User: The target is a sterol carrier protein from Planococcaceae.

Target sequence: MSGVAINNLIEKIDQDGSGLRGYKNTIQFEFTDVGETYNVQFLEDKAVVVDEVERAACVVQITSENFEKLVAGELNPQTAFFFGKIKAKGDLSQLLKLSSILDYYQK

Starting antibody Fv, numbered sequentially along each chain: VH: EVQLVQSGAEVKKPGESLRISCKGSGYTFTSSYIEWVRQMPGKGLEWMGDIDSGDSDTNYSPSFQGHVTISADKSISTAYLQWSSLKASDTAMYYCARVDVKDLKLFDYWGQGTLVTVSS VL: DIVMTQTPLSLPVTPGEPASISCKSSQSLLHEGFEIEFLTWYLQKPGQSPQLLIYWVSDRASGVPDRFSGSGSGTDFTLKISRVEAEDVGVYYCQNTLEGLATFGQGTKLEIK

In silico complex, binder last:
């Protein structure tokens, strides 16, 4: 389930927030295969899911299966964007920040 | 020695089904996309869609969505382009091409083409 | 959806002379957070499959002579041939890929006078 992968990432960030390198922004994940949406706030050294946001910096559209691949290091965000496995709206530079965060928290 | 070898020319009638193939060799088939391109007689290149040979994820051009089906059989390193009901306007040359997911040099190798003729 | 527009559509050239082909996109191909513009040029010689010529705006594919060069950024891109040879005859296509969708220009037919 898509929420499990998000919660697992958040737990890793809560245990060691240094991988954010002070990142403060909100990314909205839309899971197109299951119709679920998660707003993840990165708060410099931790992250939380929130029910409502005024405006996310970036909206990322992805299937839950591909998101699991992203967090597992099996899918590169830039390659995924090229092939359309990720679609994004808003500030697209946040995909590089997301990639950096995911790289840090992958085993 | 990357090669893409396509199935032979086809002569069909409107309303018939057809599946043409593109077999890749000389590289890891599942680490690539296979792209399909139409060229109508005397016209330019039109991208139809593609498939991730590893997981069968597809993209279609809006102009071809619902009109063709792209599939792959990774056990024999082969991608397919299929019509359920051909039209005379489907008369064209059809190319497959490869994109290496690691290299992203776009369509770096092309098949020889498959000529499809649809006429009464 | 991105439209790729090539000019000219027909380009007669005297051997040994330069040639220049323009490709313009309806949207910028330059994206914040990405280092690469995926603007590609192909050559389709008479009776042949297309072949990769230039990728990432300016990088020549293997075996492509250095008389071919690509340049540009954003919405405006150019393919140049410094000295046209008889083997350069064919149709040149620019192409962009964005978010899994590819788009070709209309083609520029290069002919020797």
């Amino acid at each position: 389930m898509s929420g499990v992968a998000i919660n697992n990432l958040i737990e890793k960030i809560d245990q060691d927030g240094s991988g954010l390198r002070g990142y403060k922004n909100t990314i909205q994940f839309e899971f197109t295969d299951v119709g679920e949406t998660y707003n993840v706030q990165f708060l410099e050294d931790k992250a939380v899911v929130v029910d409502e946001v005024e405006r996310a910096a970036c909206v990322v559209q992805i299937t839950s299966e591909n998101f699991e691949k992203l967090v597992a290091g099996e899918l590169n965000p830039q390659t995924a964007f090229f092939f359309g496995k990720i679609k994004a709206k808003g500030d697209l530079s946040q995909l590089l920040k997301l990639s950096s965060i995911l790289d840090y928290y992958q085993k | 020695e990357v090669q893409l070898v396509q199935s032979g020319a086809e002569v069909k009638k409107p309303g018939e089904s057809l599946r043409i193939s593109c077999k890749g060799s000389g590289y890891t088939f599942t680490s690539s996309y296979i792209e399909w391109v139409r060229q109508m007689p005397g016209k330019g290149l039109e991208w139809m869609g593609d498939i991730d040979s590893g997981d069968s994820d597809t993209n279609y051009s809006p102009s071809f969505q619902g009109h063709v089906t792209i599939s792959a059989d990774k056990s024999i390193s082969t991608a397919y382009l299929q019509w359920s009901s051909l039209k005379a306007s489907d008369t064209a040359m059809y190319y497959c091409a490869r994109v290496d997911v690691k290299d992203l040099k776009l369509f770096d190798y092309w098949g020889q083409g498959t000529l499809v003729t649809v006429s009464s | 959806d991105i439209v790729m527009t090539q000019t000219p559509l027909s380009l007669p050239v005297t051997p040994g002379e330069p040639a220049s082909i323009s490709c313009k996109s309806s949207q910028s191909l330059l994206h914040e957070g990405f280092e690469i513009e995926f603007l590609t040029w192909y050559l389709q010689k008479p009776g042949q499959s297309p072949q990769l010529l230039i990728y990432w705006v300016s990088d020549r594919a293997s075996g492509v002579p250095d008389r071919f060069s690509g340049s540009g950024s954003g919405t405006d891109f150019t393919l140049k041939i410094s000295r046209v040879e008889a083997e350069d005859v064919g149709v040149y296509y620019c192409q962009n890929t964005l978010e899994g969708l590819a788009t070709f220009g209309q083609g520029t037919k290069l002919e020797i006078k």

Reply: Every structure and binding effect described here is a computed prediction, not a measurement.

User: Is the antibody predicted to be a worse binder after VH D57W?

Reply: No, it is predicted to bind better, and this design becomes the parent sequence. In CDR-H2, Asp57 forms a salt bridge with target Lys85. Tryptophan instead lies against target Thr63, Gly84 and Lys85. Its broad ring probably repays the lost charge, especially as VH Asp52 and Asp55 still pair with that lysine.

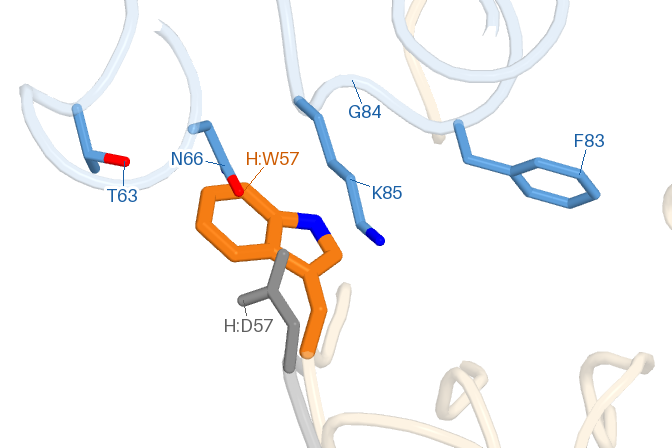
VH D57W near target Thr63, Gly84 and Lys85, with the old side chain gray, the new one orange and target residues blue. Here and below, any dashes link polar atoms that lie close in one sampled model; the text follows the consensus of the predictions, so the two can differ.

User: Would VH N59M count as affinity-maturing?

Reply: No, predicted affinity erodes sharply. Asn59 in CDR-H2 hydrogen-bonds to the backbone of target Phe83. Methionine lacks the amide for that bond, a likely cause, though the design has no reliable pose to inspect.

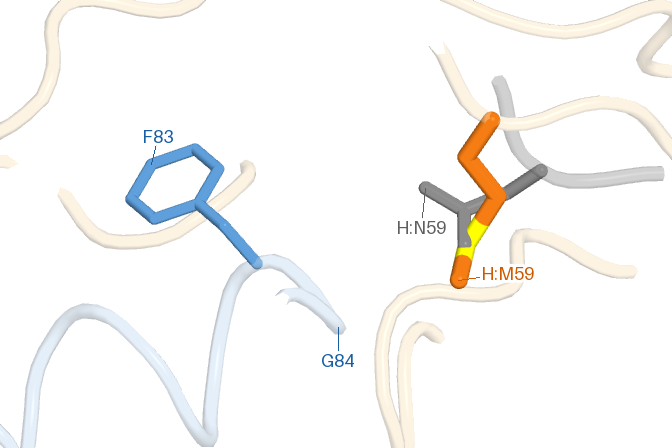
VH N59M beside target Phe83 and Gly84.

User: Does VH V99Y/VL E99Y strengthen the hold on the target?

Reply: No, predicted binding gets far weaker. VH Val99 in CDR-H3 rests against target Phe83, and VL Glu99 in CDR-L3 against target Phe81. With both tyrosines, no dependable pose emerges. Crowding is plausible, but neither substitution can be singled out.

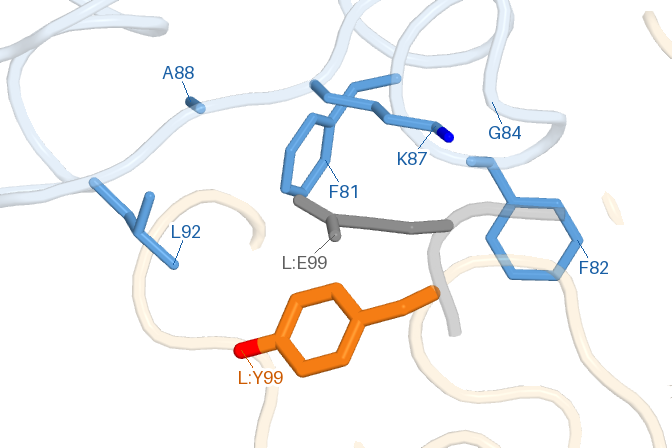
VL E99Y near target Phe81, Phe82 and Lys87.

User: Does VL G100Y make a worse binder than the parent sequence?

Reply: Yes, it is predicted to bind worse. Tyrosine keeps this CDR-L3 position's backbone hydrogen bond with target Phe82 and adds contact with target Phe83, Gly84 and Lys87. However, VL His31 and Phe34 lose target Phe81, suggesting that the bulk disturbs neighboring packing.

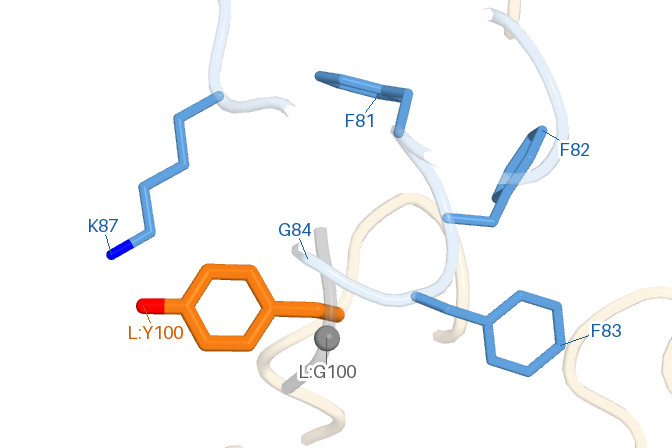
VL G100Y near target Phe82, Phe83, Gly84 and Lys87.

User: Would VL E99D mature affinity?

Reply: No, predicted affinity stays about flat, so Glu99 remains. Glutamate packs against target Phe81, whereas the shorter aspartate only grazes Phe81 and Phe82. VH Trp57 gains a hydrogen bond to the target Phe83 backbone, which may compensate.

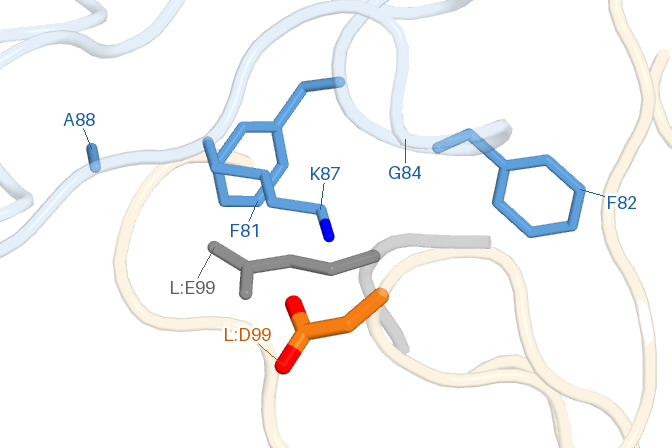
VL E99D beside target Phe81 and Phe82.

User: Does VH V99I strengthen binding?

Reply: Yes, predicted binding strengthens, and this becomes the parent sequence. Isoleucine meets target Phe83 as valine does, with one more carbon. VL Leu98 now contacts target Phe82, while VL Gly33 and Glu99 gain backbone hydrogen bonds to target Gln78 and Phe82, respectively. A fuller hydrophobic fit may settle both chains.

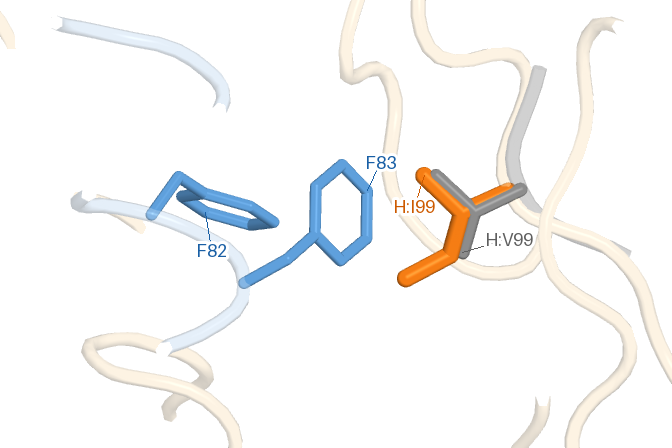
VH V99I beside target Phe82 and Phe83.

User: Is the antibody a worse binder after VH Y33F/D55E?

Reply: Yes, it is predicted to bind far worse. Tyr33 in CDR-H1 contacts target Phe83, and Asp55 in CDR-H2 forms salt bridges with target Lys69 and Lys85. The design removes a hydroxyl and lengthens the acid. Its pose is uncertain, and either change could be responsible.

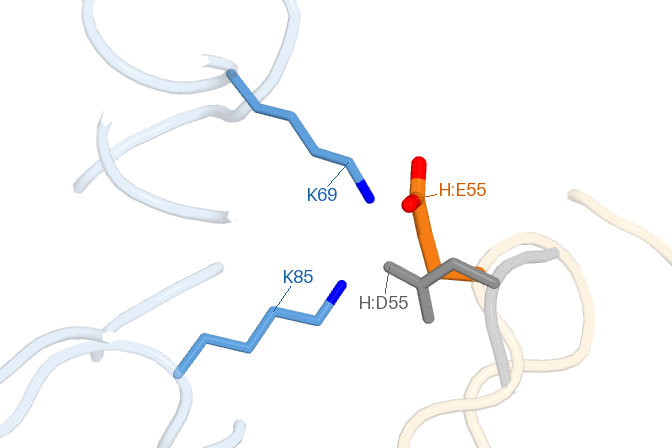
VH D55E near target Lys69 and Lys85, overlaid on the parent sequence's pose.

User: Would VH D55R be considered affinity-maturing?

Reply: No, predicted affinity drops steeply. Arginine replaces the acid that pairs with target Lys69 and Lys85 with another positive charge. Repulsion is the likely explanation, although there is no trustworthy pose to confirm it.

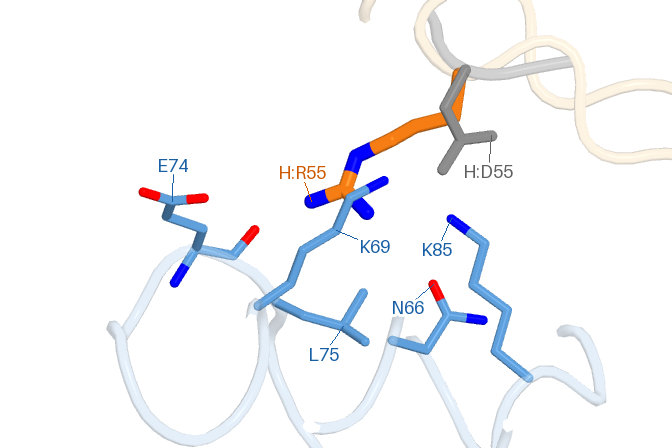
VH D55R near target Lys69 and Lys85, overlaid on the parent sequence's pose.

User: Does VH L106I/VL G100M tighten the hold?

Reply: No, predicted binding becomes much weaker, and the antibody cannot be placed reliably. In the parent sequence, VH Leu106 in CDR-H3 brushes target Phe82, and VL Gly100 bonds to that residue's backbone. Bulk at VL 100 may hurt, as with tyrosine, but the isoleucine could also contribute.

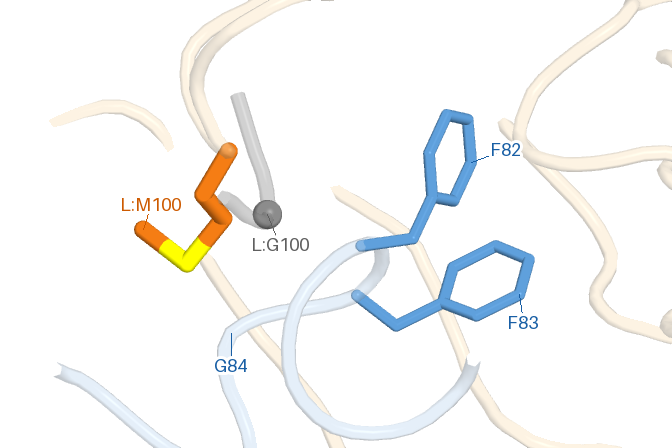
VL G100M near target Phe82, Phe83 and Gly84, overlaid on the parent sequence's pose.

User: Does VH L104V/VL E99R give a worse binder?

Reply: Yes, it is predicted to bind much worse. VH Leu104 in CDR-H3 spans target Phe82 and Phe83, whereas valine touches Thr79 and Phe82. VL Arg99 keeps target Phe81 but loses the backbone bond with Phe82. VL Gly33 also loses target Gln78, and VL Leu98 loses Phe82. The grip on the phenylalanines seems to loosen, though the two effects cannot be separated.

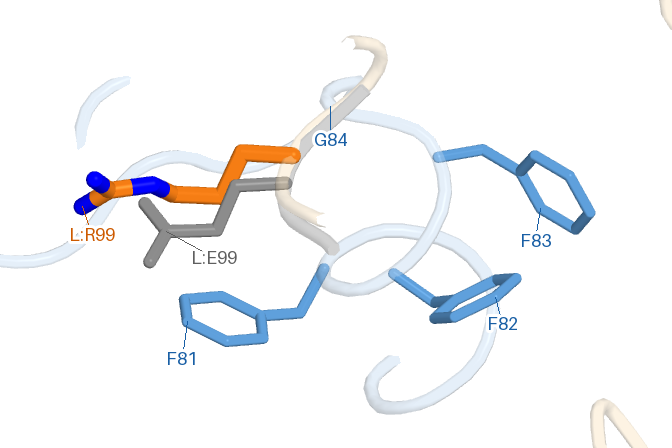
VL E99R beside target Phe81, Phe82 and Phe83.

User: Would VL T97Q/L98I mature affinity?

Reply: Yes, predicted affinity matures, making this the parent sequence. Both CDR-L3 positions keep their target partners: Phe82 for 97, Phe81 and Phe82 for 98. VL Glu99 gains hydrogen bonds to the backbones of target Phe81 and Ala88, and VH Trp57 to that of Phe83, while VL Gly33 loses its bond to target Gln78. The loop may sit better, but the credit belongs to the pair.

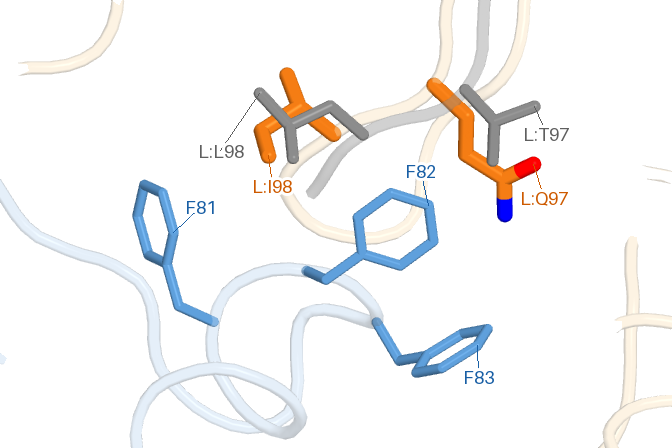
VL T97Q/L98I beside target Phe81, Phe82 and Phe83.

User: Does VH D55Q strengthen the hold?

Reply: No, predicted binding gets weaker. Glutamine still reaches target Lys69 and Lys85, but neutral hydrogen bonds replace the salt bridges, and VL Glu99 loses its bond to target Ala88. Together with the arginine result, this suggests that negative charge matters here.

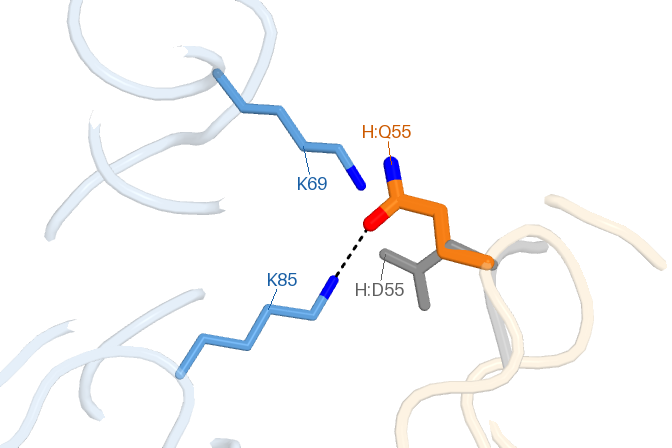
VH D55Q beside target Lys69 and Lys85.

User: Is the antibody a worse binder with VH Y33N?

Reply: Yes, it is predicted to bind worse. Tyrosine packs against target Phe83, which the small, polar asparagine hardly reaches. VH Trp57 also loses its bond to the Phe83 backbone. New contact between VL Phe34 and target Phe82 apparently does not compensate.

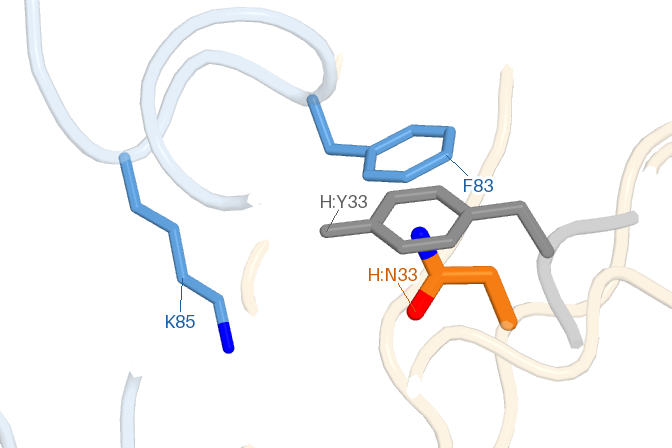
VH Y33N near target Phe83 and Lys85.

User: Would VH W57E count as affinity-maturing?

Reply: No, predicted affinity erodes. Glutamate forms a salt bridge with target Lys85 and a hydrogen bond to Asn66, but gives up tryptophan's packing and its bond to the Phe83 backbone. VL Glu99 also loses target Ala88. Both acids trail tryptophan, so covering this surface seems more valuable than another charge.

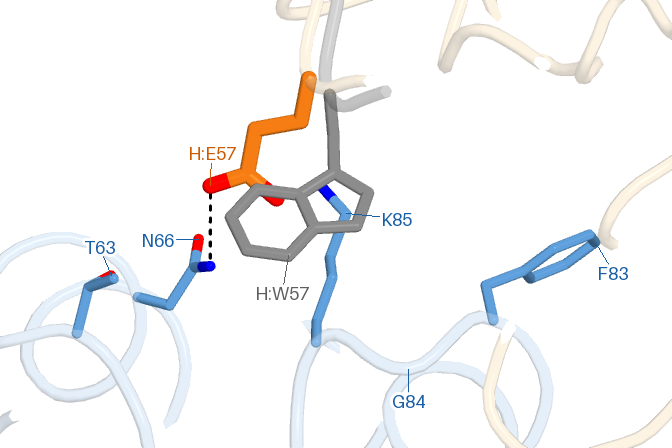
VH W57E near target Thr63, Asn66, Gly84 and Lys85.

User: Does VH Y33L strengthen binding?

Reply: No, predicted binding weakens. Leucine still contacts target Phe83, but VH Trp57 loses its backbone partner there, and VH Leu104 and Leu106 lose target Phe82. VL His31, Phe34 and Gln97 gain contacts with the target phenylalanines, apparently not enough. Tyrosine's shape may support its neighbors in a way that hydrophobicity alone cannot.

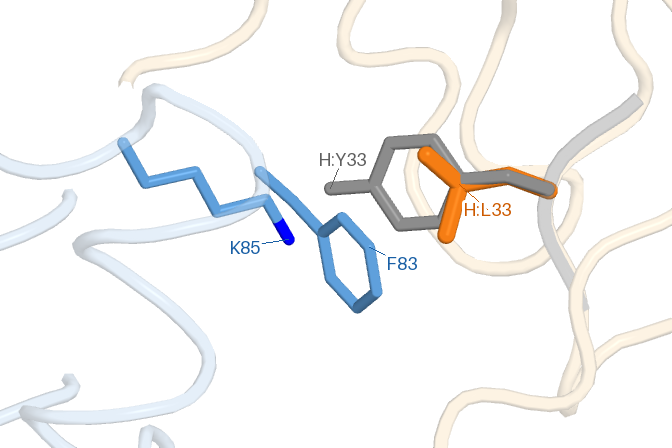
VH Y33L near target Phe83 and Lys85.

User: Does VL F38V make a worse binder than the parent sequence?

Reply: No, it is predicted to bind about the same, so Phe38 stays. Valine at this CDR-L1 position still contacts target Phe82, while VL His31 gains target Phe81 and VL Phe34 gains target Leu95. The ring appears dispensable here.

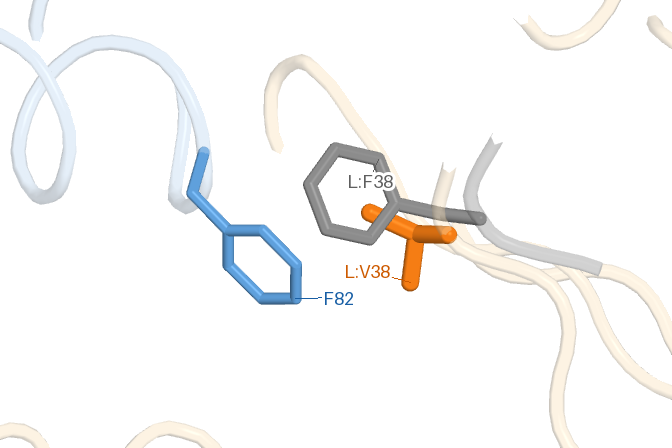
VL F38V beside target Phe82.

User: Which design is best overall?

Reply: The one carrying VH D57W/V99I and VL T97Q/L98I. It is predicted to bind far better than the starting antibody, with a confidently modelled interface.

Its sequence: VH: EVQLVQSGAEVKKPGESLRISCKGSGYTFTSSYIEWVRQMPGKGLEWMGDIDSGDSWTNYSPSFQGHVTISADKSISTAYLQWSSLKASDTAMYYCARIDVKDLKLFDYWGQGTLVTVSS VL: DIVMTQTPLSLPVTPGEPASISCKSSQSLLHEGFEIEFLTWYLQKPGQSPQLLIYWVSDRASGVPDRFSGSGSGTDFTLKISRVEAEDVGVYYCQNQIEGLATFGQGTKLEIK

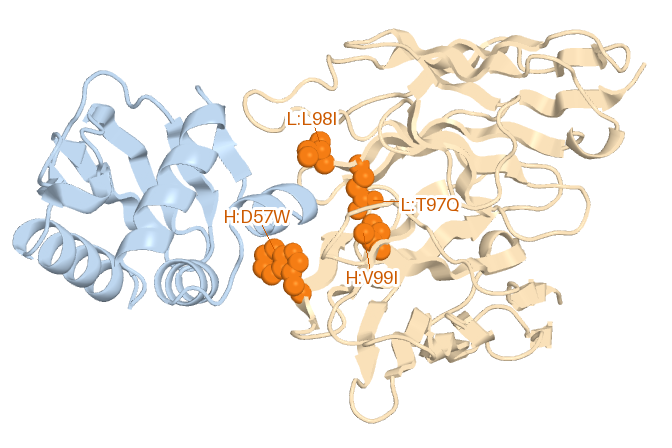
The whole final complex, with the target pale blue, the antibody pale orange and side chains that differ from the start as orange spheres.

User: What does this target want from a binder?

Reply: The predictions favor close packing around target Phe81, Phe82 and Phe83. Phe83 is met by VH Tyr33, Ile99, Val101 and Leu104, with tyrosine preferred at 33 and isoleucine over valine at 99. Phe81 and Phe82 are covered by VL Phe34, Phe38 and CDR-L3, helped at Phe82 by VH Leu104 and Leu106. VL Gln97 and Ile98 are favored as a pair, and VL 38 tolerates a smaller hydrophobic side chain.

They also favor hydrogen bonds to the backbone of that target stretch, from VH Trp57 and Asn59 and VL Glu99 and Gly100. Target Lys85 pairs with VH Asp52 and Asp55, the latter also reaching Lys69, while VH 57 does better with a broad aromatic ring than an acid.

The predictions argue against neutral or positive residues at VH 55, methionine at VH 59, smaller replacements for VH Tyr33 and bulk at VL 100, where added contacts come at the expense of existing ones.